# Designing a minibinder against PolX

The target is DNA polymerase/3'-5' exonuclease PolX from Verrucomicrobiota, possibly a single domain of it. Its site is mostly helical and mixes hydrophobic and charged side chains.

Target sequence: MMEKNDIASVLDEIATFMELTGENPFKIRAYSAGARILENMTEDLGEVIASGKLADIPGLGEALVDKITTLRRDGVLPFHQKLKASIPAGLLEVMQIPGSARRRSARSGRSSPSRISRN

Starting 65-residue binder: PSLRERIARLKIEIIRMLRRGIASPEEVEMIFVNAALRMDDDDYDKAERALRRFIRRMRRRARRQ

Predicted starting complex, target first:
């Protein structure tokens, strides 16, 4: 089962991809806020989900509760995979590039194609 | 009507409730964001159900005022 801080990282990544593609800022804030709530939670996430109490936390809507539950259970959220696949490889590379080169498809571990000037 | 069309009609009703002061801007934002997140997961039936539940709650509120 996916750990709480890894789930928070997935929510942050979704927010980042949505910001990159100009998505609805209210959706972006929902994912970002959800990540902060999980990071600051002192309760055990597995117990909170099992008791049905995750939905009682202020700032988490029902949809986000279900996404967190799916990530906990399955370690993957289909929407997240679909969103990531929709990001052009060149754009993903620009987002990862400032100070990091670890985001590469199946190429060698070092390669710096052209940067988008706006970065 | 399609599920997308039904959802659009429910959103229009909620906007009318907002304009009439029955629903607050904050509540409408929250329910619309929830529906959008549901639709991102292809959970259109859950999105529709949540919007209908919200409308029922707002109609009850309007009757008390």
């Amino acid at each position: 089962m996916m750990e709480k801080n890894d789930i928070a990282s997935v929510l942050d990544e979704i927010a980042t991809f949505m910001e990159l593609t100009g998505e609805n800022p209210f959706k972006i804030r929902a994912y970002s806020a959800g990540a902060r709530i999980l990071e600051n939670m002192t309760e055990d996430l597995g117990e909170v989900i099992a008791s049905g109490k995750l939905a009682d936390i202020p700032g988490l809507g029902e949809a986000l509760v279900d996404k967190i539950t799916t990530l906990r259970r399955d370690g993957v959220l289909p929407f997240h995979q679909k969103l990531k696949a929709s990001i052009p490889a060149g754009l993903l590379e620009v987002m990862q590039i400032p100070g990091s080169a670890r985001r590469r498809s199946a190429r060698s571990g070092r390669s710096s194609p052209s940067r988008i000037s706006r970065n | 009507p399609s599920l997308r069309e039904r959802i659009a009609r429910l959103k229009i009703e909620i906007i009318r409730m907002l304009r009439r002061g029955i629903a607050s801007p904050e509540e409408v934002e929250m329910i619309f964001v929830n529906a959008a997140l549901r639709m991102d997961d292809d959970d259109y039936d859950k999105a529709e159900r949540a919007l209908r539940r919200f409308i029922r709650r707002m109609r009850r509120r309007a009757r008390r005022q």

All structures and outcomes here come from computed predictions, not measurements.

At the start, binder helix 2 lies against target F26, K27, Y31, F79 and the E62 to K67 stretch, while helix 3 reaches target E62 and D66. Each step mutates the working design, meaning the best binder so far.

## Step 1

Q: How do E to L at position 29 and V to W at position 33 alter recognition of the target?

A: Predicted recognition worsens sharply. Both original residues touch target F26, and the variant cannot be placed reliably. Tryptophan may be too bulky there, though neither mutation is tested alone.

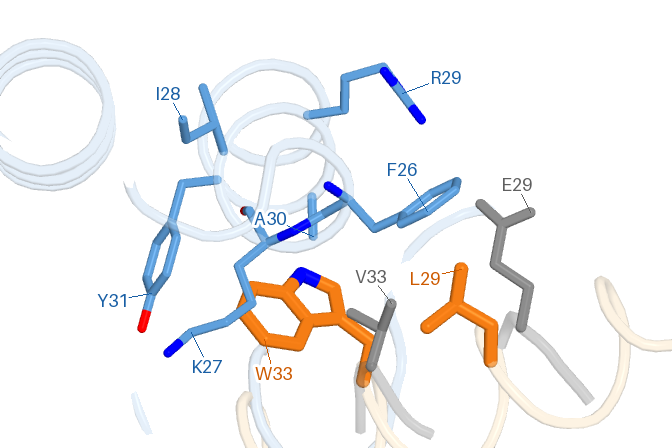
Mutations to L29 and W33 overlaid on the earlier pose near target F26 and K27, with old side chains gray, new ones orange and target residues blue. Here and below, any dashes link polar atoms that lie close in one sampled model; the discussion ignores those that don't recur across predictions.

## Step 2

Q: Would L to F at position 37, D to N at 40, D to P at 41 and K to S at 46 make a stronger or weaker candidate?

A: Much weaker, the prediction suggests. No dependable binding arrangement emerges. The charges that pair with target K27, K67 and D66 are gone, and proline may disturb the helix.

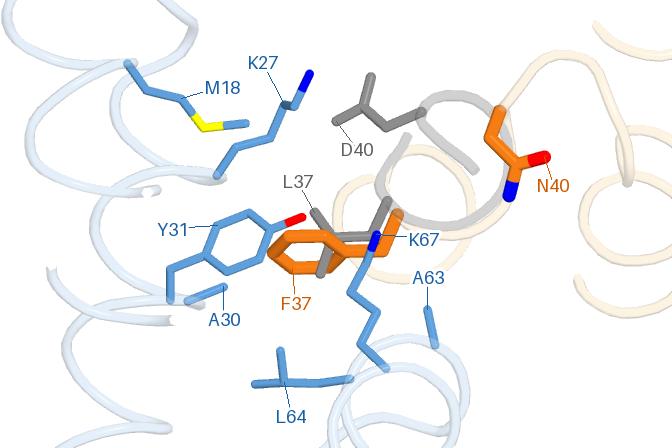
Mutations to F37 and N40 overlaid near target K27, Y31 and K67.

## Step 3

Q: Does binding go down after E to D at position 29, D to E at 40, D to Y at 41 and R to H at 53?

A: Yes, predicted binding falls steeply. The variant's placement is uncertain, perhaps because binder D41 and R53 no longer supply salt bridges to target K67 and E62.

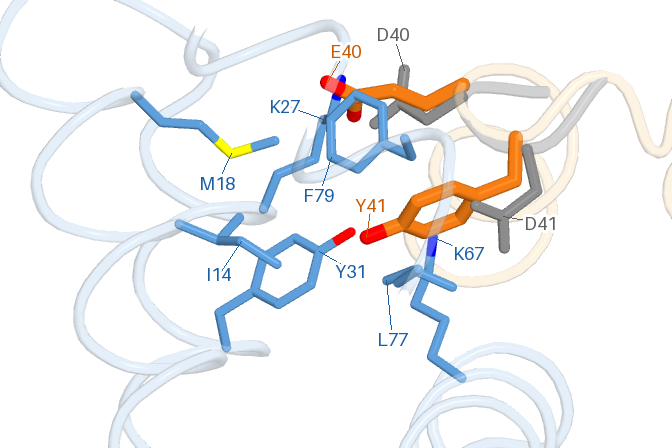
Mutations to E40 and Y41 overlaid near target K27, K67 and F79.

## Step 4

Q: With E to Q at position 29 and R to F at position 38, is the binder stronger or weaker than the working design?

A: Stronger, as modelled, and both mutations carry forward. Binder Q29 keeps the contact with target F26. Binder F38 gives up arginine's salt bridge to target D66 but rests against E62, A63 and D66. Its broad ring may cover this surface well, although the gain could come from either mutation.

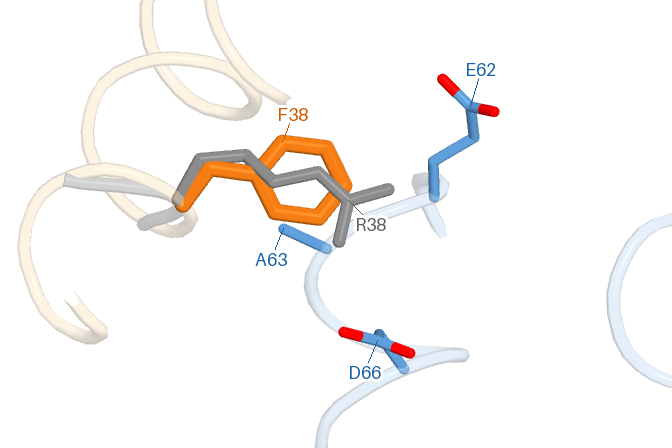
R to F at position 38, beside target E62, A63 and D66.

## Step 5

Q: Which direction does binding move with Q to K at position 29, L to V at 37, F to I at 38 and R to K at 53?

A: Far downward, in the prediction. Both lysines keep their predecessors' partners, but binder V37 no longer reaches target L64, and binder I38 touches only target A63. Binder A36 and D41 also lose packing. The smaller, beta-branched side chains probably fill the site less well.

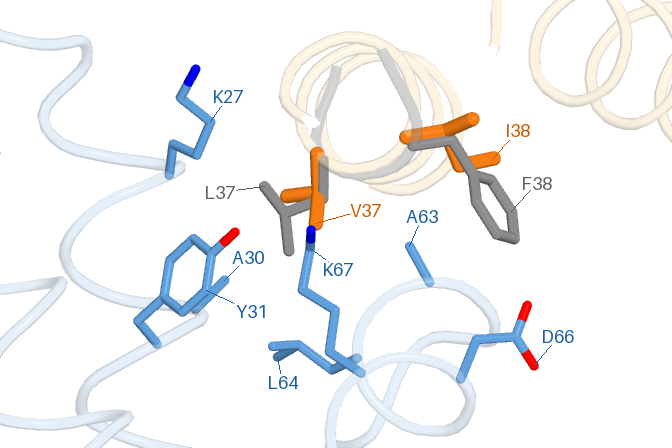
Mutations to V37 and I38 near target Y31, A63 and L64.

## Step 6

Q: Up, down or flat: binding after N to F at position 34 and D to N at position 40?

A: Down, by a large predicted margin. The binder finds no convincing position. Phenylalanine cannot reproduce the hydrogen bonds from binder N34 to the backbone of target E62 and A63, and neutral asparagine cannot form a salt bridge with target K27. Either loss could matter.

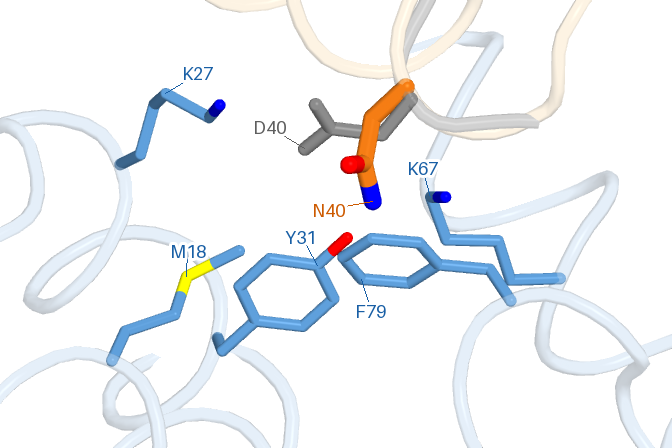
D to N at position 40, overlaid near target K27 and F79.

## Step 7

Q: How does recognition change with Q to Y at position 29, V to Y at 33, L to Y at 37 and D to Y at 40?

A: Computed recognition worsens greatly. There is no trustworthy complex to inspect, but so many large rings on one helix face plausibly crowd the target.

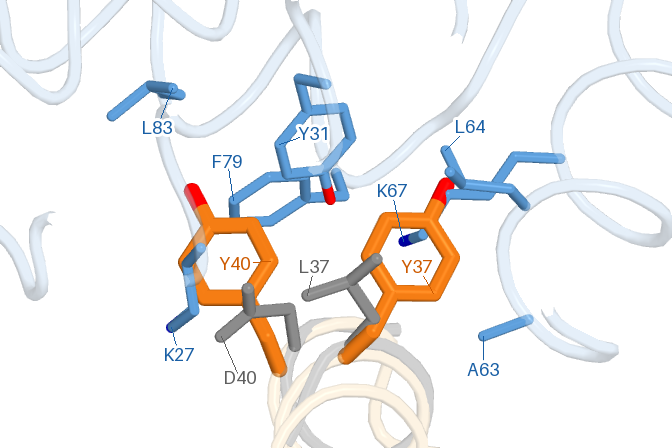
Mutations to Y37 and Y40 overlaid near target K27, Y31 and F79.

## Step 8

Q: Would V to I at position 33, N to H at 34, L to V at 37 and K to E at 46 give a stronger or weaker candidate?

A: Far weaker, by prediction. The new contacts are unresolved. Binder E46 may repel target D66, which lysine attracts, and valine again shortens a side chain that reaches target L64.

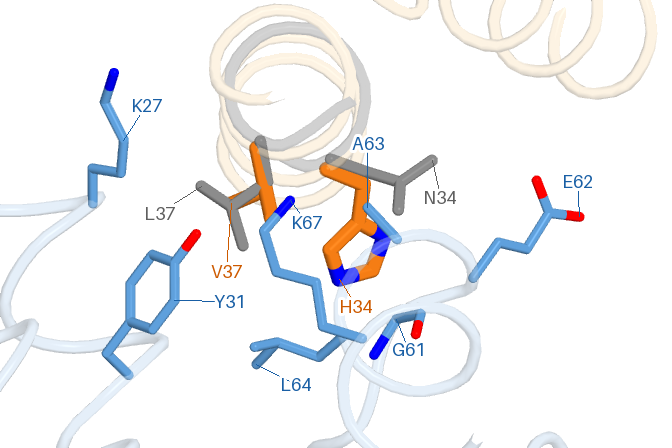
Mutations to H34 and V37 near target E62, A63 and L64.

## Step 9

Q: Does binding drop after L to Y at position 37, D to M at 40, K to Y at 46 and A to L at 50?

A: Yes, modelled binding drops heavily. The variant has no settled placement. Removing the charged partners of target K27 and D66 may contribute, as may the extra bulk at binder position 37.

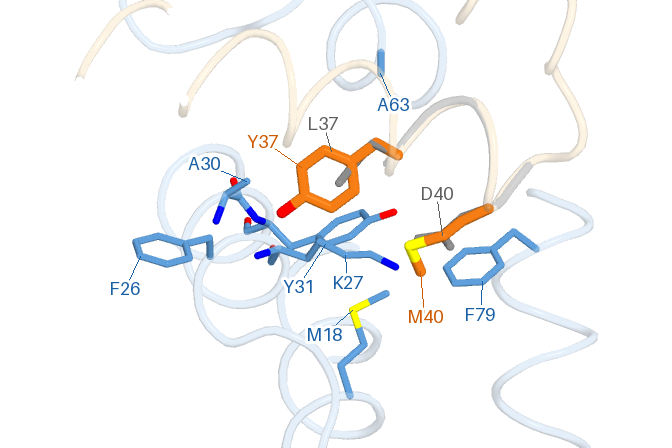
Mutations to Y37 and M40 overlaid near target K27, Y31 and F79.

## Step 10

Q: Which better describes the variant with L to F at position 37, F to E at 38, and D to E at both 40 and 41: stronger or weaker?

A: A much weaker predicted binder. Its contacts cannot be assigned with confidence. Binder E38 would put negative charge beside target E62 and D66, so repulsion is one possible cause.

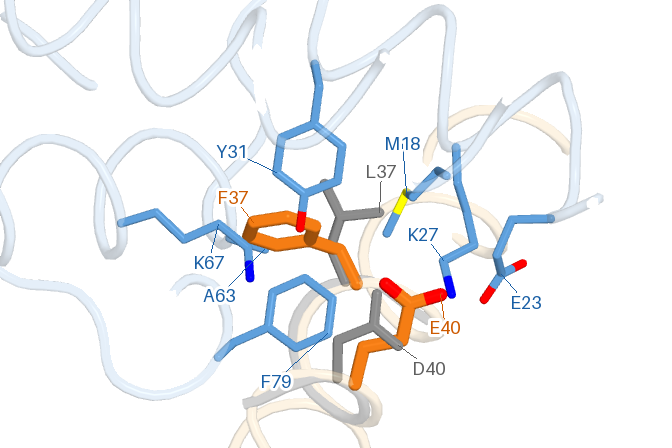
Mutations to F37 and E40 overlaid near target K27, Y31 and F79.

## Step 11

Q: Which way does binding move with N to H at position 34 and F to Y at position 38?

A: Steeply downward, as computed. Binder H34 touches target E62 and A63 but lacks the hydrogen bonds to their backbone. Binder Y38 loses target D66, and the unchanged binder L37 loses target L64. Together these changes suggest a less snugly seated helix.

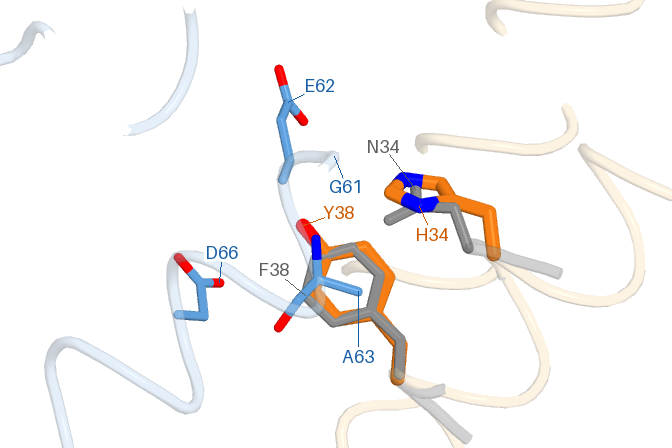
Mutations to H34 and Y38 near target E62, A63 and D66.

## Step 12

Q: Up, down or flat: binding after M to F at position 30, N to D at 34, A to E at 36 and A to N at 50?

A: Up, according to the prediction, and all four mutations join the working design. Where methionine has no consistent contact, binder F30 lies against target G59 and G61, whose lack of side chains may leave room for a ring. Binder D34 keeps the hydrogen bonds to the backbone of target E62 and A63 and also touches G61. Aspartate often suits the exposed backbone NH groups at the start of a helix.

Binder E36 still rests on target K27, and binder N50 turns a marginal contact with target E62 into a hydrogen bond. No single mutation can take the credit.

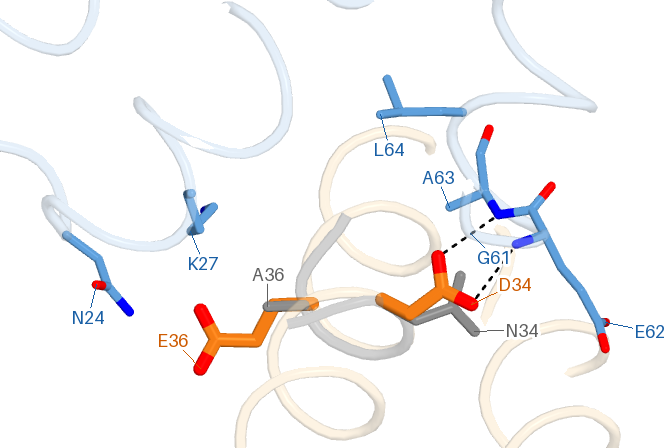
Mutations to D34 and E36 near target K27, G61, E62 and A63.

## Step 13

Q: How is recognition altered by D to F at position 34, E to Y at 36, F to M at 38 and N to D at 50?

A: It is predicted to worsen greatly. No reliable complex results. Binder F34 lacks aspartate's hydrogen-bonding groups, and binder D50 may repel target E62.

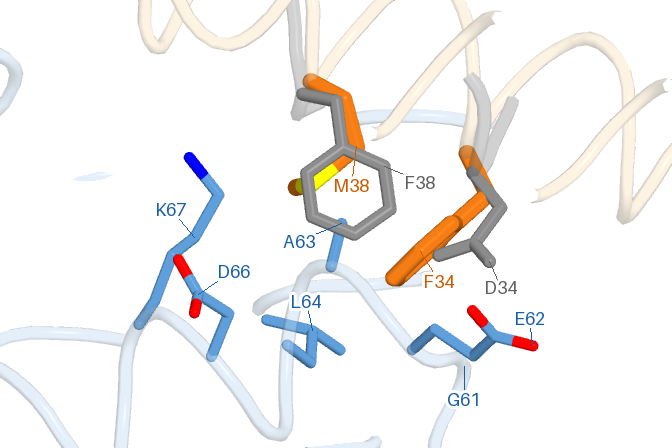
Mutations to F34 and M38 overlaid near target E62, A63 and D66.

## Step 14

Q: Would D to S at position 34, E to M at 36, F to A at 38 and R to Y at 53 yield a stronger or weaker candidate?

A: Much weaker, it seems from the modelling. Where the variant sits is unclear. Serine may be too short to reach the target backbone, alanine offers little packing surface, and tyrosine cannot keep the salt bridge to target E62.

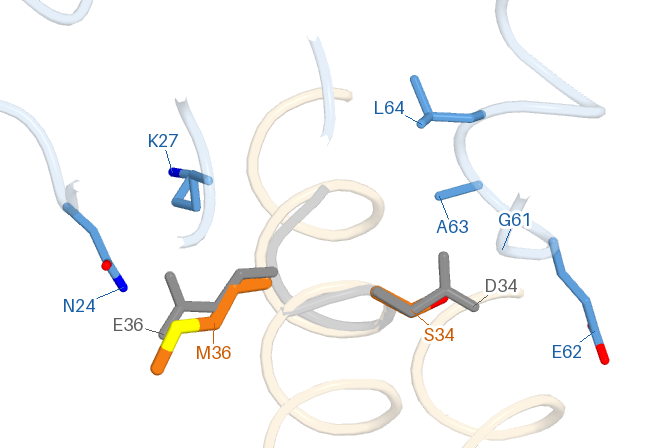
Mutations to S34 and M36 overlaid near target K27, E62 and A63.

## Step 15

Q: Does binding go down after E to M at position 36, F to I at 38, K to L at 46 and R to M at 53?

A: Yes, predicted binding goes down. Binder M36 gains target N24 and binder L46 touches target E62, but the salt bridges to target D66 and E62 disappear. Binder I38 again reaches only target A63, and binder L37 loses its packing and backbone hydrogen bond with target K67. The new contacts apparently do not compensate.

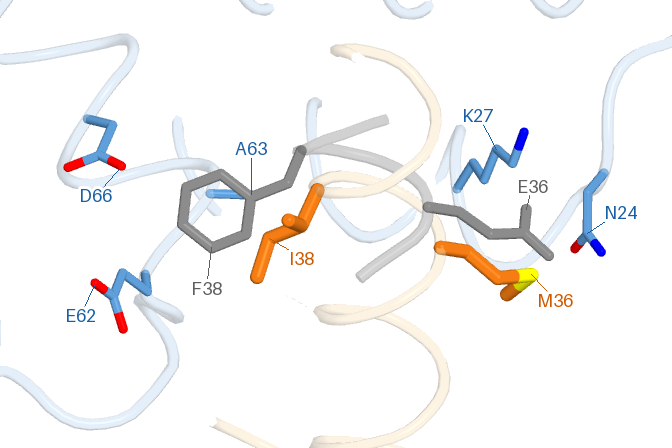
Mutations to M36 and I38 near target N24, K27 and A63.

## Step 16

Q: With F to W at position 30, L to E at 37, D to N at 43 and R to L at 53, is the binder stronger or weaker than the working design?

A: Far weaker, as predicted. Its placement is doubtful. Putting a charge against target Y31 and L64 and removing a salt bridge to target E62 probably outweigh any relief of repulsion between binder D43 and target D66.

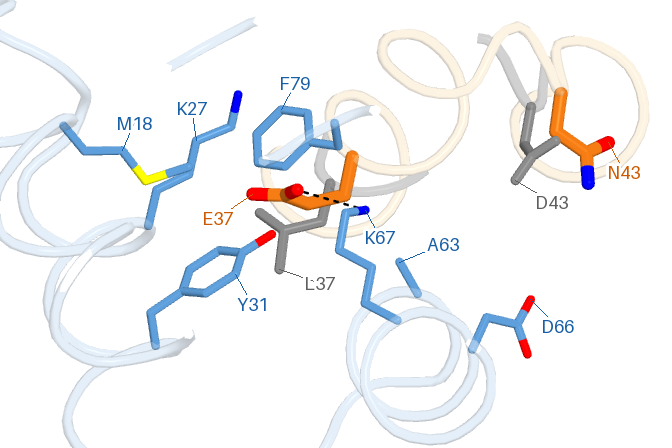
Mutations to E37 and N43 near target Y31, D66 and K67.

## The resulting design

The best design comes from step 12 and is predicted to bind far better than the start, with a confidently modelled interface. It carries Q29 and F38 from step 4, plus F30, D34, E36 and N50.

Final sequence: PSLRERIARLKIEIIRMLRRGIASPEEVQFIFVDAELFMDDDDYDKAERNLRRFIRRMRRRARRQ

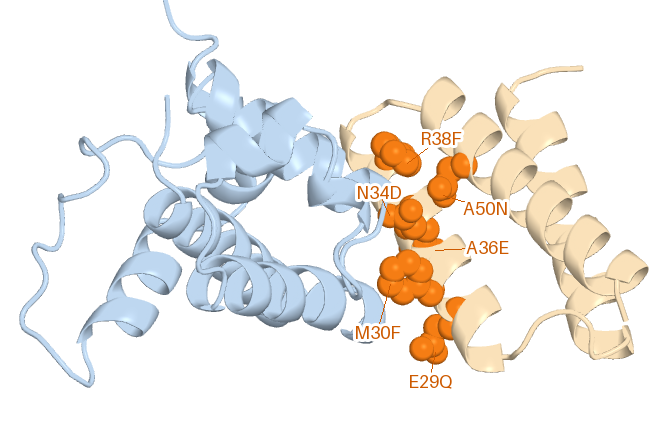
The whole final complex, with the target pale blue, the binder pale orange and side chains that differ from the start as orange spheres.

## What this target wants

Every step combines mutations, so preferences at single positions are inferences.

At the centre of binder helix 2, the predictions favor leucine at 37, reaching target Y31 and L64, and aspartate or asparagine at 34, hydrogen bonding to the target backbone. They favor phenylalanine at 30 over the target's glycines and at 38 across target E62, A63 and D66. Binder Q29, V33 and E36 cover the patch formed by target F26 and K27.

Around this core, they favor complementary charges: binder D40 and D41 for target K27 and K67, and binder K46 and R53 for target D66 and E62. Binder N50 adds a hydrogen bond to target E62.

The predictions disfavor combinations that put rings at binder position 33 or 34, replace L37, shrink F38 or make it acidic, or strip away the surrounding salt bridges.